Nanobody variants against head decoration protein

The target is head decoration protein: MPVRTFVLSQGLVRAVWPAKLADETVDYAVDWTARLAAGDAIGASTFELPKGLVSPKASNTDKVATVWISGGAAGQAYEIVNRVTTAKGAELAQAIRLRVKTR

The starting nanobody, numbered sequentially along its chain: QVQLVETGGGLVQPGGSLRLSCAASGFTISDYMMGWARQVPGKGLEWVSKITKSGNINYQDSVKGRFTISRDNAKSTVYLQMNSLKPEDTAVYYCAKIDPVTGRLRTLWGQGTQVTVSS

Computed backbone of the complex, before any changes:
């Protein structure tokens, strides 16, 4: 399991990704397996990024949504939302917290 | 410009078959979840089938075993093969693209094609 992957549970744990440096472009992921119904799959995924962050790339497999994130101000914390629609028609969302750290 | 154009509808007797085609332009269909929905008279719009980027397929229970979704990426076309048609399959059928835009997901629809199953 990649270090920057948040593995979902039944909504009981605040989601946090490991911090990034302001000048890095880093891939982060959400593993949706536990929240997908049997035989379901991610059909489409998007990430809402707050001002100050940009994403050059996003993708998904059947179970995992990935986003590359660049930017951010050192010392700031950000909330990112991953929104998915599934093959069976579920519309799901998960907020994840990301800090941008100093060197 | 993104376009979805459905063809292949028509009048058919119960037990018959039709193949619907959705010609897509302005995007690469293998990058998106695609699907078919229908508007049955007196009902709202309902999903019939979806195919994900990786080829994972879902069917509404009432069509499972009779309908087959497929795609031909080289022709930029999504198909719905409809076999063993019943009068309750009468509807306008729409092709759909699930379009991730910044911060949200939207469904883009074609203009629809009429399927009428009647003796």
């Amino acid at each position: 399991m990649p270090v920057r992957t948040f593995v979902l549970s039944q909504g009981l744990v605040r989601a946090v990704w490991p911090a990034k440096l302001a000048d890095e472009t880093v891939d982060y992921a959400v593993d949706w397996t536990a929240r997908l119904a049997a035989g379901d799959a991610i059909g489409a995924s998007t990430f809402e990024l707050p001002k100050g962050l940009v994403s050059p790339k996003a993708s998904n497999t059947d179970k995992v949504a990935t986003v590359w994130i660049s930017g951010g101000a050192a010392g700031q914390a950000y909330e990112i939302v991953n929104r998915v629609t599934t093959a069976k028609g579920a519309e799901l969302a998960q907020a994840i917290r990301l800090r941008v750290k100093t060197r | 410009q993104v376009q979805l154009v459905e063809t292949g509808g028509g009048l058919v007797q119960p037990g018959g078959s039709l193949r619907l085609s959705c010609a897509a332009s302005g995007f690469t269909i293998s990058d998106y979840m695609m699907g078919w929905a229908r508007q049955v008279p007196g009902k709202g719009l309902e999903w019939v089938s979806k195919i994900t980027k990786s080829g994972n397929i879902n069917y509404q229970d009432s069509v499972k075993g009779r309908f087959t979704i497929s795609r031909d990426n080289a022709k930029s076309t999504v198909y719905l093969q409809m076999n063993s048609l019943k009068p309750e399959d009468t509807a306008v059928y729409y092709c759909a693209k699930i379009d991730p835009v910044t911060g949200r997901l939207r469904t883009l629809w074609g203009q629809g094609t009429q399927v009428t199953v009647s003796s």

All structures and outcomes here are computed predictions, and none comes from an experiment.

What happens when the starting nanobody, the first template, takes the replacement threonine 52 to serine? Predicted binding is far weaker. In CDR2, Thr52 rests against the target's Gly43 and Ala87, while the serine design cannot be placed reliably. Serine keeps the hydroxyl but lacks the methyl group, which may help the loop fit.

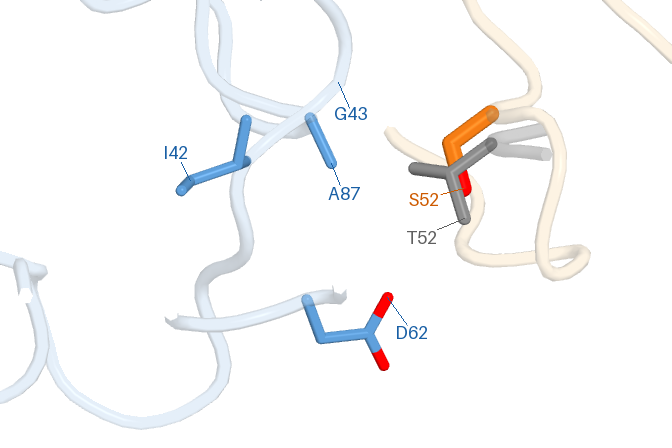
Threonine 52 to serine, with the old side chain gray, the new one orange, and target residues Ile42, Gly43, Asp62 and Ala87 blue. Each close-up shows one of several predicted models, with close polar atoms joined by dashes; a bond that most other predictions lack is treated as absent in the text.

How does changing leucine 105 to serine, in CDR3, affect the design? Predicted affinity is much lower. Leu105 covers target strand residues Ala44, Ser45, Thr46, Val84 and Thr85. Serine yields no dependable complex, perhaps because a small polar group cannot replace that nonpolar cover.

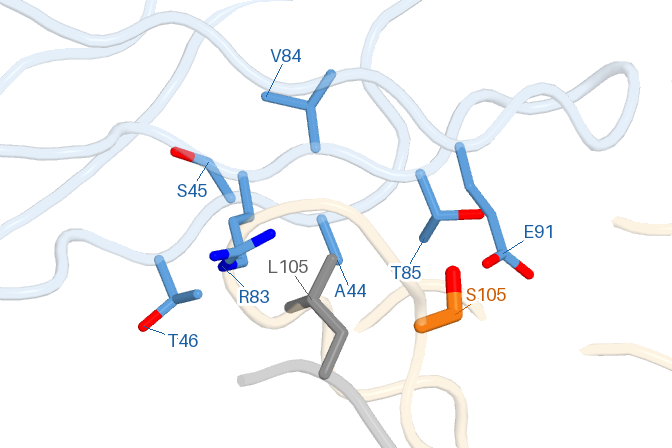
Leucine 105 to serine, overlaid on the template's pose near target Ala44, Thr46 and Thr85.

What about leucine 105 to proline? This design is predicted to bind far worse, and its position on the target is uncertain. Proline is nonpolar, but its ring restricts the backbone and probably cannot match leucine's reach across the strands.

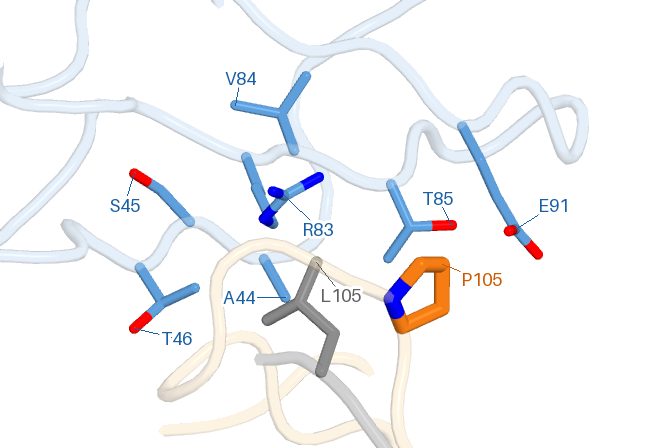
Leucine 105 to proline, overlaid on the template's pose near target Ser45, Val84 and Thr85.

What does methionine 33 to tyrosine do in CDR1? It makes predicted binding much weaker. Met33 lies against target Gly43, where the lack of a side chain allows a close approach. The tyrosine design has no convincing placement, suggesting that a rigid ring fits here less well than a flexible chain.

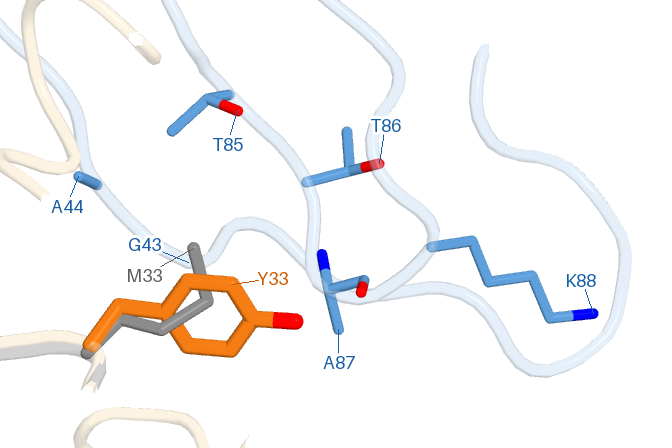
Methionine 33 to tyrosine, overlaid on the template's pose near target Gly43 and Ala87.

How does the design fare with leucine 105 to lysine? Its predicted affinity is far lower, and no reliable complex emerges. Lysine has length, but its charge may be poorly accommodated where leucine meets the target's strands.

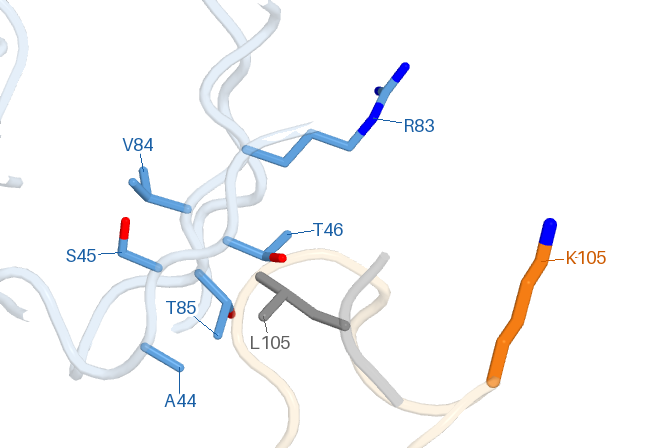
Leucine 105 to lysine, overlaid on the template's pose near target Thr46, Arg83 and Thr85.

What follows from proline 100 to tyrosine, in CDR3? Predicted binding is stronger, and this design becomes the template. Pro100 only grazes target Ala44, Ser45 and Thr46, whereas Tyr100 lies against them and reaches Arg83 and Val84. The broad ring's coverage of neighboring strands appears to outweigh the hydrogen bonds lost elsewhere: from binder Ser54 to target Asp62, and from the backbone of binder Val101 and Gly103 to target Thr46.

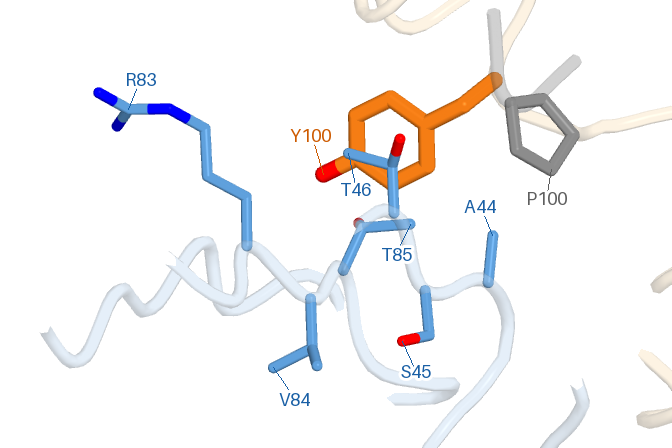
Proline 100 to tyrosine, with target Ala44, Ser45, Thr46, Arg83 and Val84.

How does this template respond to methionine 33 to alanine? The design is predicted to bind much worse. Met33 now touches target Ala87 as well as Gly43. Alanine gives no trustworthy placement and is probably too short to fill that space.

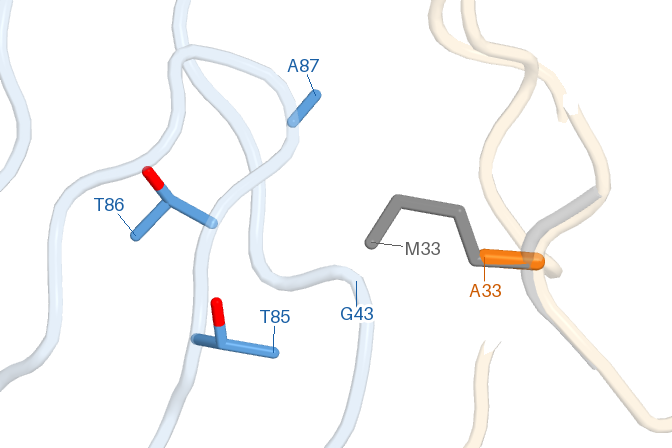
Methionine 33 to alanine, overlaid on the template's pose near target Gly43 and Ala87.

What is the effect of arginine 104 to lysine, in CDR3? Predicted affinity is higher, so Lys104 joins Tyr100 in the template. Both side chains are positively charged and neither holds a consistent contact with the target, so the contacts do not explain the gain.

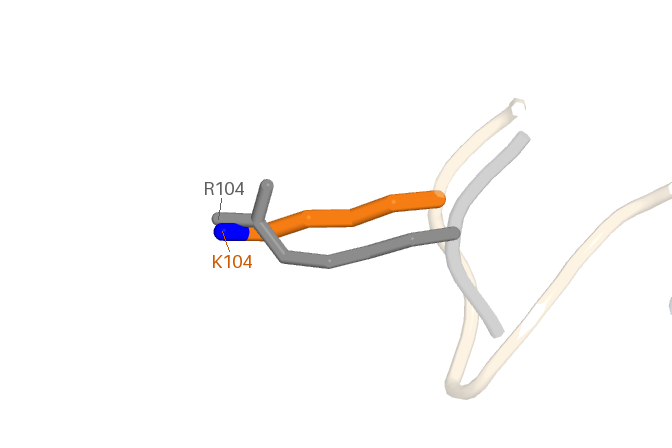
Arginine 104 to lysine, with no target residue near enough to draw.

Next door, what does leucine 105 to tyrosine do? Predicted binding is far weaker. In this template Leu105 touches only target Thr85, yet the tyrosine design cannot be positioned with confidence. A larger ring may crowd a site that binder Tyr100 already partly occupies.

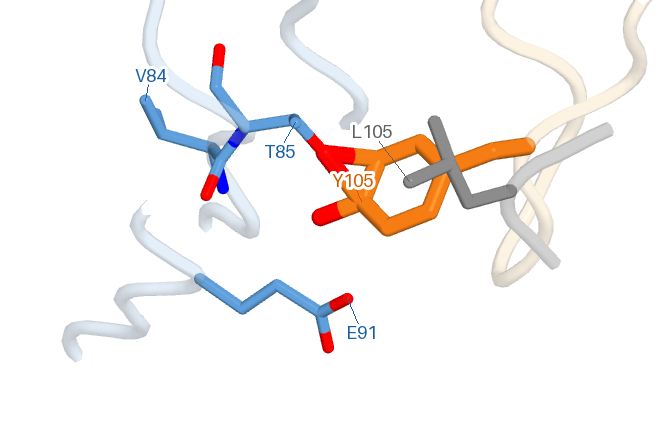
Leucine 105 to tyrosine, with target Val84, Thr85 and Glu91.

What comes of serine 54 to phenylalanine, in CDR2? Predicted affinity is much lower. Ser54 just brushes target Asp62, and with phenylalanine the arrangement becomes uncertain. A bulky nonpolar ring is plausibly a poor neighbor for a carboxylate that prefers water or hydrogen bond donors.

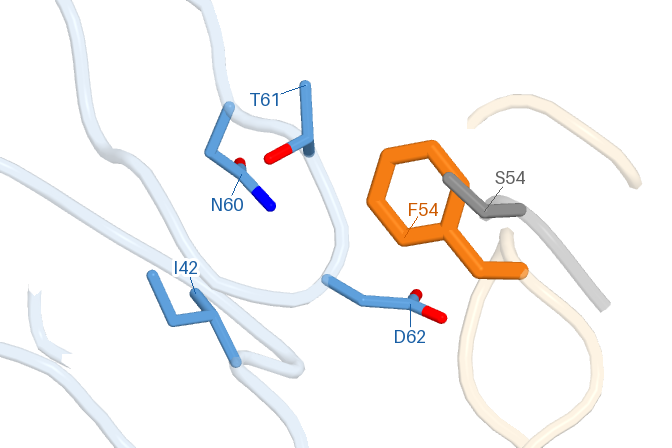
Serine 54 to phenylalanine, with target Ile42, Asn60, Thr61 and Asp62.

And methionine 33 to glutamate? This design is predicted to bind far worse and has no dependable placement. Glutamate would bring a charge to where methionine meets target Gly43 and Ala87, neither of which can balance it. Together with tyrosine and alanine, it suggests a need for a long, flexible, nonpolar chain.

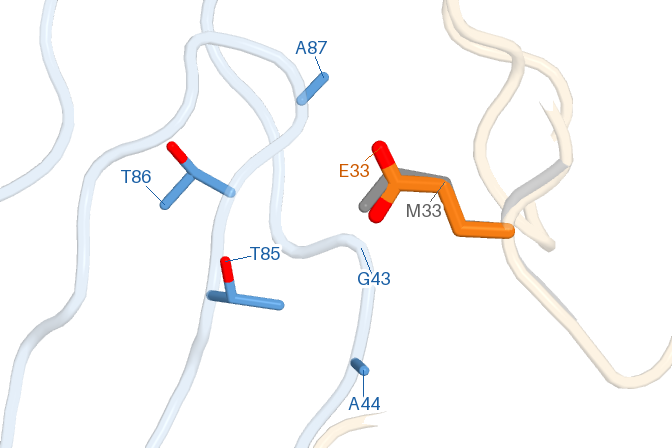
Methionine 33 to glutamate, overlaid on the template's pose near target Gly43 and Ala87.

How does tyrosine 100 to leucine compare with the template? Predicted binding is much weaker. Leucine still touches target Ala44, Ser45, Thr46, Arg83 and Val84, along with Thr85. In this template, however, Tyr100 also hydrogen bonds to the backbone of target Val84 and Thr85. Leucine makes no such bonds, so the hydroxyl, the flat ring or both seem to matter.

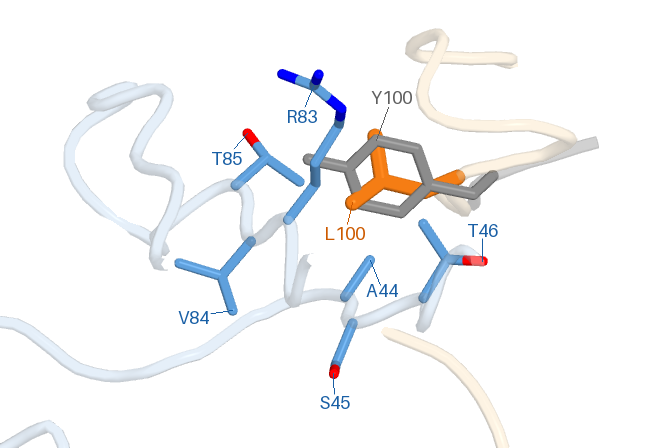
Tyrosine 100 to leucine, with target Ala44, Thr46, Val84 and Thr85.

What if the replacement is tyrosine 100 to glutamate? Predicted affinity is far lower. Glutamate keeps no lasting contact with the strands that tyrosine covers, and the nanobody shifts. Binder Met33 leaves target Ala87, and binder Thr52 loses a hydrogen bond to target Asp62, suggesting that Tyr100 helps hold the other loops in position.

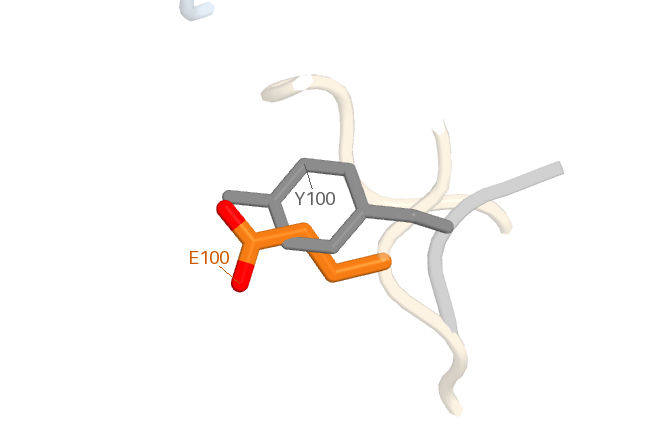
Tyrosine 100 to glutamate, with the template overlaid on the new pose and no target residue near enough to draw.

Where does leucine 105 to valine leave the design? It is predicted to bind much worse, with no reliable placement. Valine is nonpolar too, but it is shorter and branches closer to the backbone, so leucine's contact with target Thr85 may depend on shape.

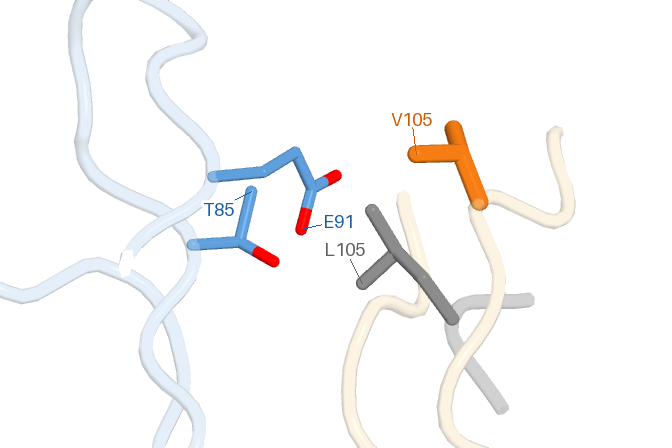
Leucine 105 to valine, with target Thr85 and Glu91.

What happens with tyrosine 100 to asparagine? Predicted binding is far weaker, and the complex is poorly defined. Asparagine can form hydrogen bonds, but it probably lacks the size to cover the target's strands and reach the backbone of Val84 and Thr85 as tyrosine does.

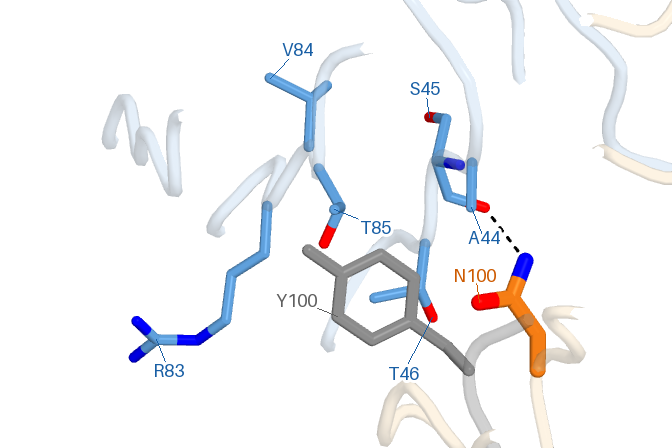
Tyrosine 100 to asparagine, with target Ser45, Thr46, Val84 and Thr85.

Back in CDR2, what does threonine 52 to arginine do? It makes predicted affinity much lower. Thr52 hydrogen bonds to target Asp62 in this template. Arginine could in principle pair with that acid, but no convincing complex forms. Given the serine result, the site seems to select for threonine's compact, branched shape.

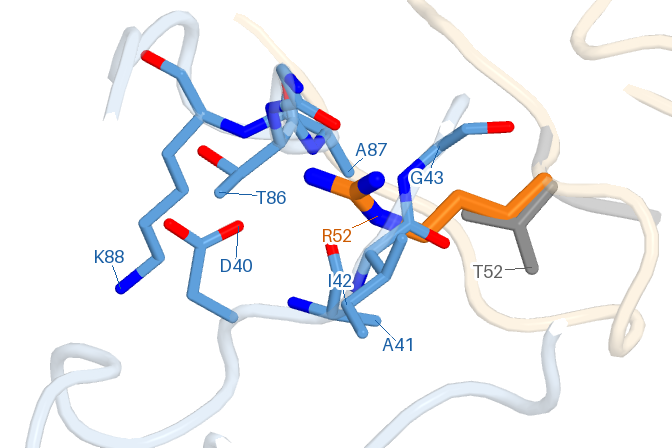
Threonine 52 to arginine, overlaid on the template's pose near target Asp40, Ile42, Gly43 and Ala87.

How does the design fare with asparagine 58 to phenylalanine, also in CDR2? It is predicted to bind better and becomes the template. Asn58 touches target Ala87 and Lys88, while Phe58 keeps those contacts and extends to Gly39, Asp40 and Ala41, bridging the target's loops. Binder Asn56 gives up its contact with target Ala41, and both it and binder Ser54 gain hydrogen bonds to target Asp62. The wider packing and the new bonds may both contribute.

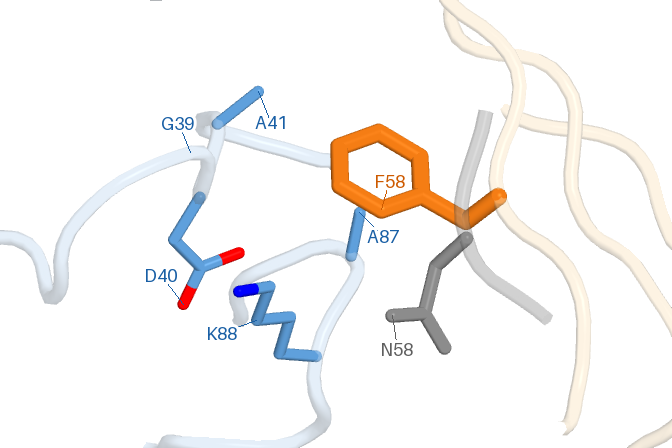
Asparagine 58 to phenylalanine, with target Gly39, Asp40, Ala41, Ala87 and Lys88.

What does leucine 105 to proline do in this template? Predicted binding is again far weaker. Proline keeps the contact with target Thr85, but binder Tyr100 loses its hydrogen bond to that residue's backbone. Leu105 may therefore help by supporting the shape of CDR3.

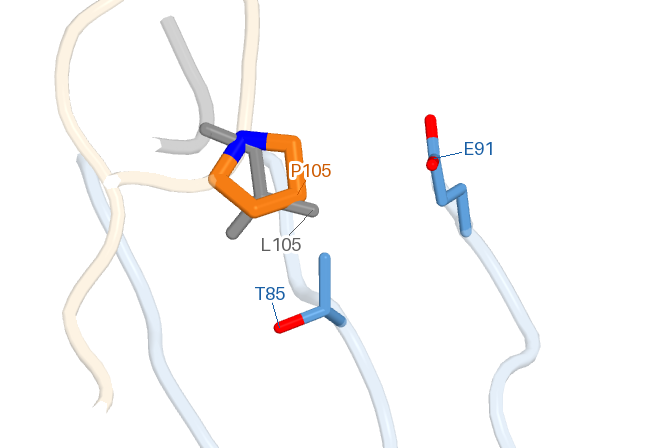
Leucine 105 to proline, with target Thr85 and Glu91.

What about tyrosine 100 to aspartate? Predicted affinity is much lower. Aspartate hydrogen bonds to target Thr46, but tyrosine's broad packing and its bond to the backbone of target Thr85 disappear, as does the bond from binder Asn56 to target Asp62. The new polar contact apparently cannot make up for these losses.

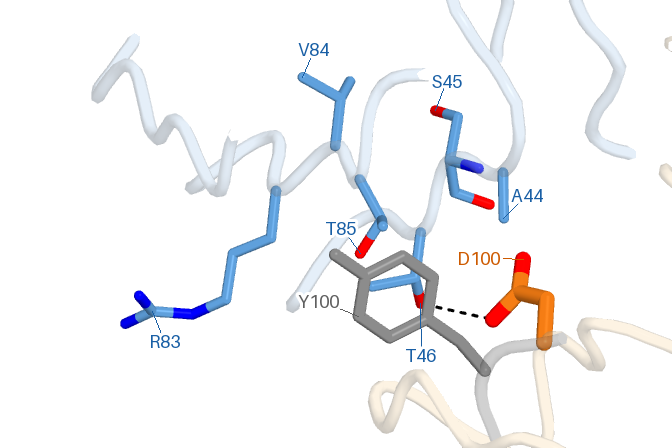
Tyrosine 100 to aspartate, with target Ala44, Thr46, Arg83 and Thr85.

Which design is best overall? It combines proline 100 to tyrosine, arginine 104 to lysine and asparagine 58 to phenylalanine. Its predicted binding is far stronger than the starting nanobody's, and its interface is modelled with confidence.

Its sequence is: QVQLVETGGGLVQPGGSLRLSCAASGFTISDYMMGWARQVPGKGLEWVSKITKSGNIFYQDSVKGRFTISRDNAKSTVYLQMNSLKPEDTAVYYCAKIDYVTGKLRTLWGQGTQVTVSS

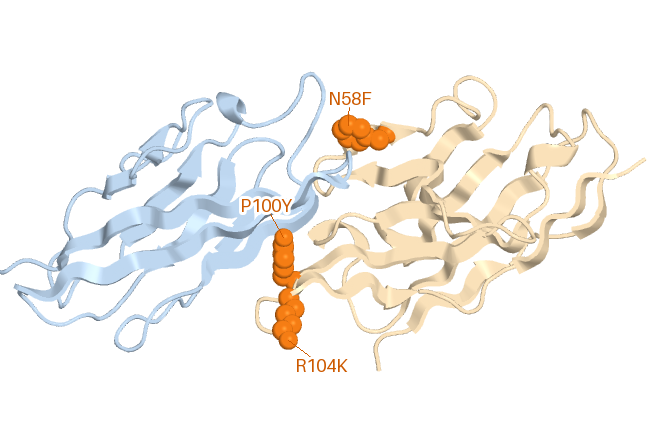
The whole final complex, with the target pale blue, the binder pale orange and the side chains that differ from the start as orange spheres.

What does this target want from a binder? The predictions favor aromatic side chains that span neighboring parts of its surface. Binder Tyr100 lies across the target strands carrying Ala44 to Thr46 and Arg83 to Thr85 and bonds to the backbone there, while binder Phe58 bridges the target loops around Ala41 and Ala87. Beside them, the favored nonpolar residues are a flexible Met33 against target Gly43 and Ala87, and Leu105 against target Thr85.

In CDR2, the best design offers compact polar groups, Thr52, Ser54 and Asn56, to target Asp62. Its Lys53 bonds to target Asn60 and its Lys50 to the backbone of target Ala87, though neither lysine is varied here. Lysine is preferred to arginine at binder position 104 for no visible reason. The predictions argue against leucine, asparagine or an acid at 100, a bulky ring at 54, proline at 105, and shrinking, enlarging or charging the side chains at 33, 52 and 105.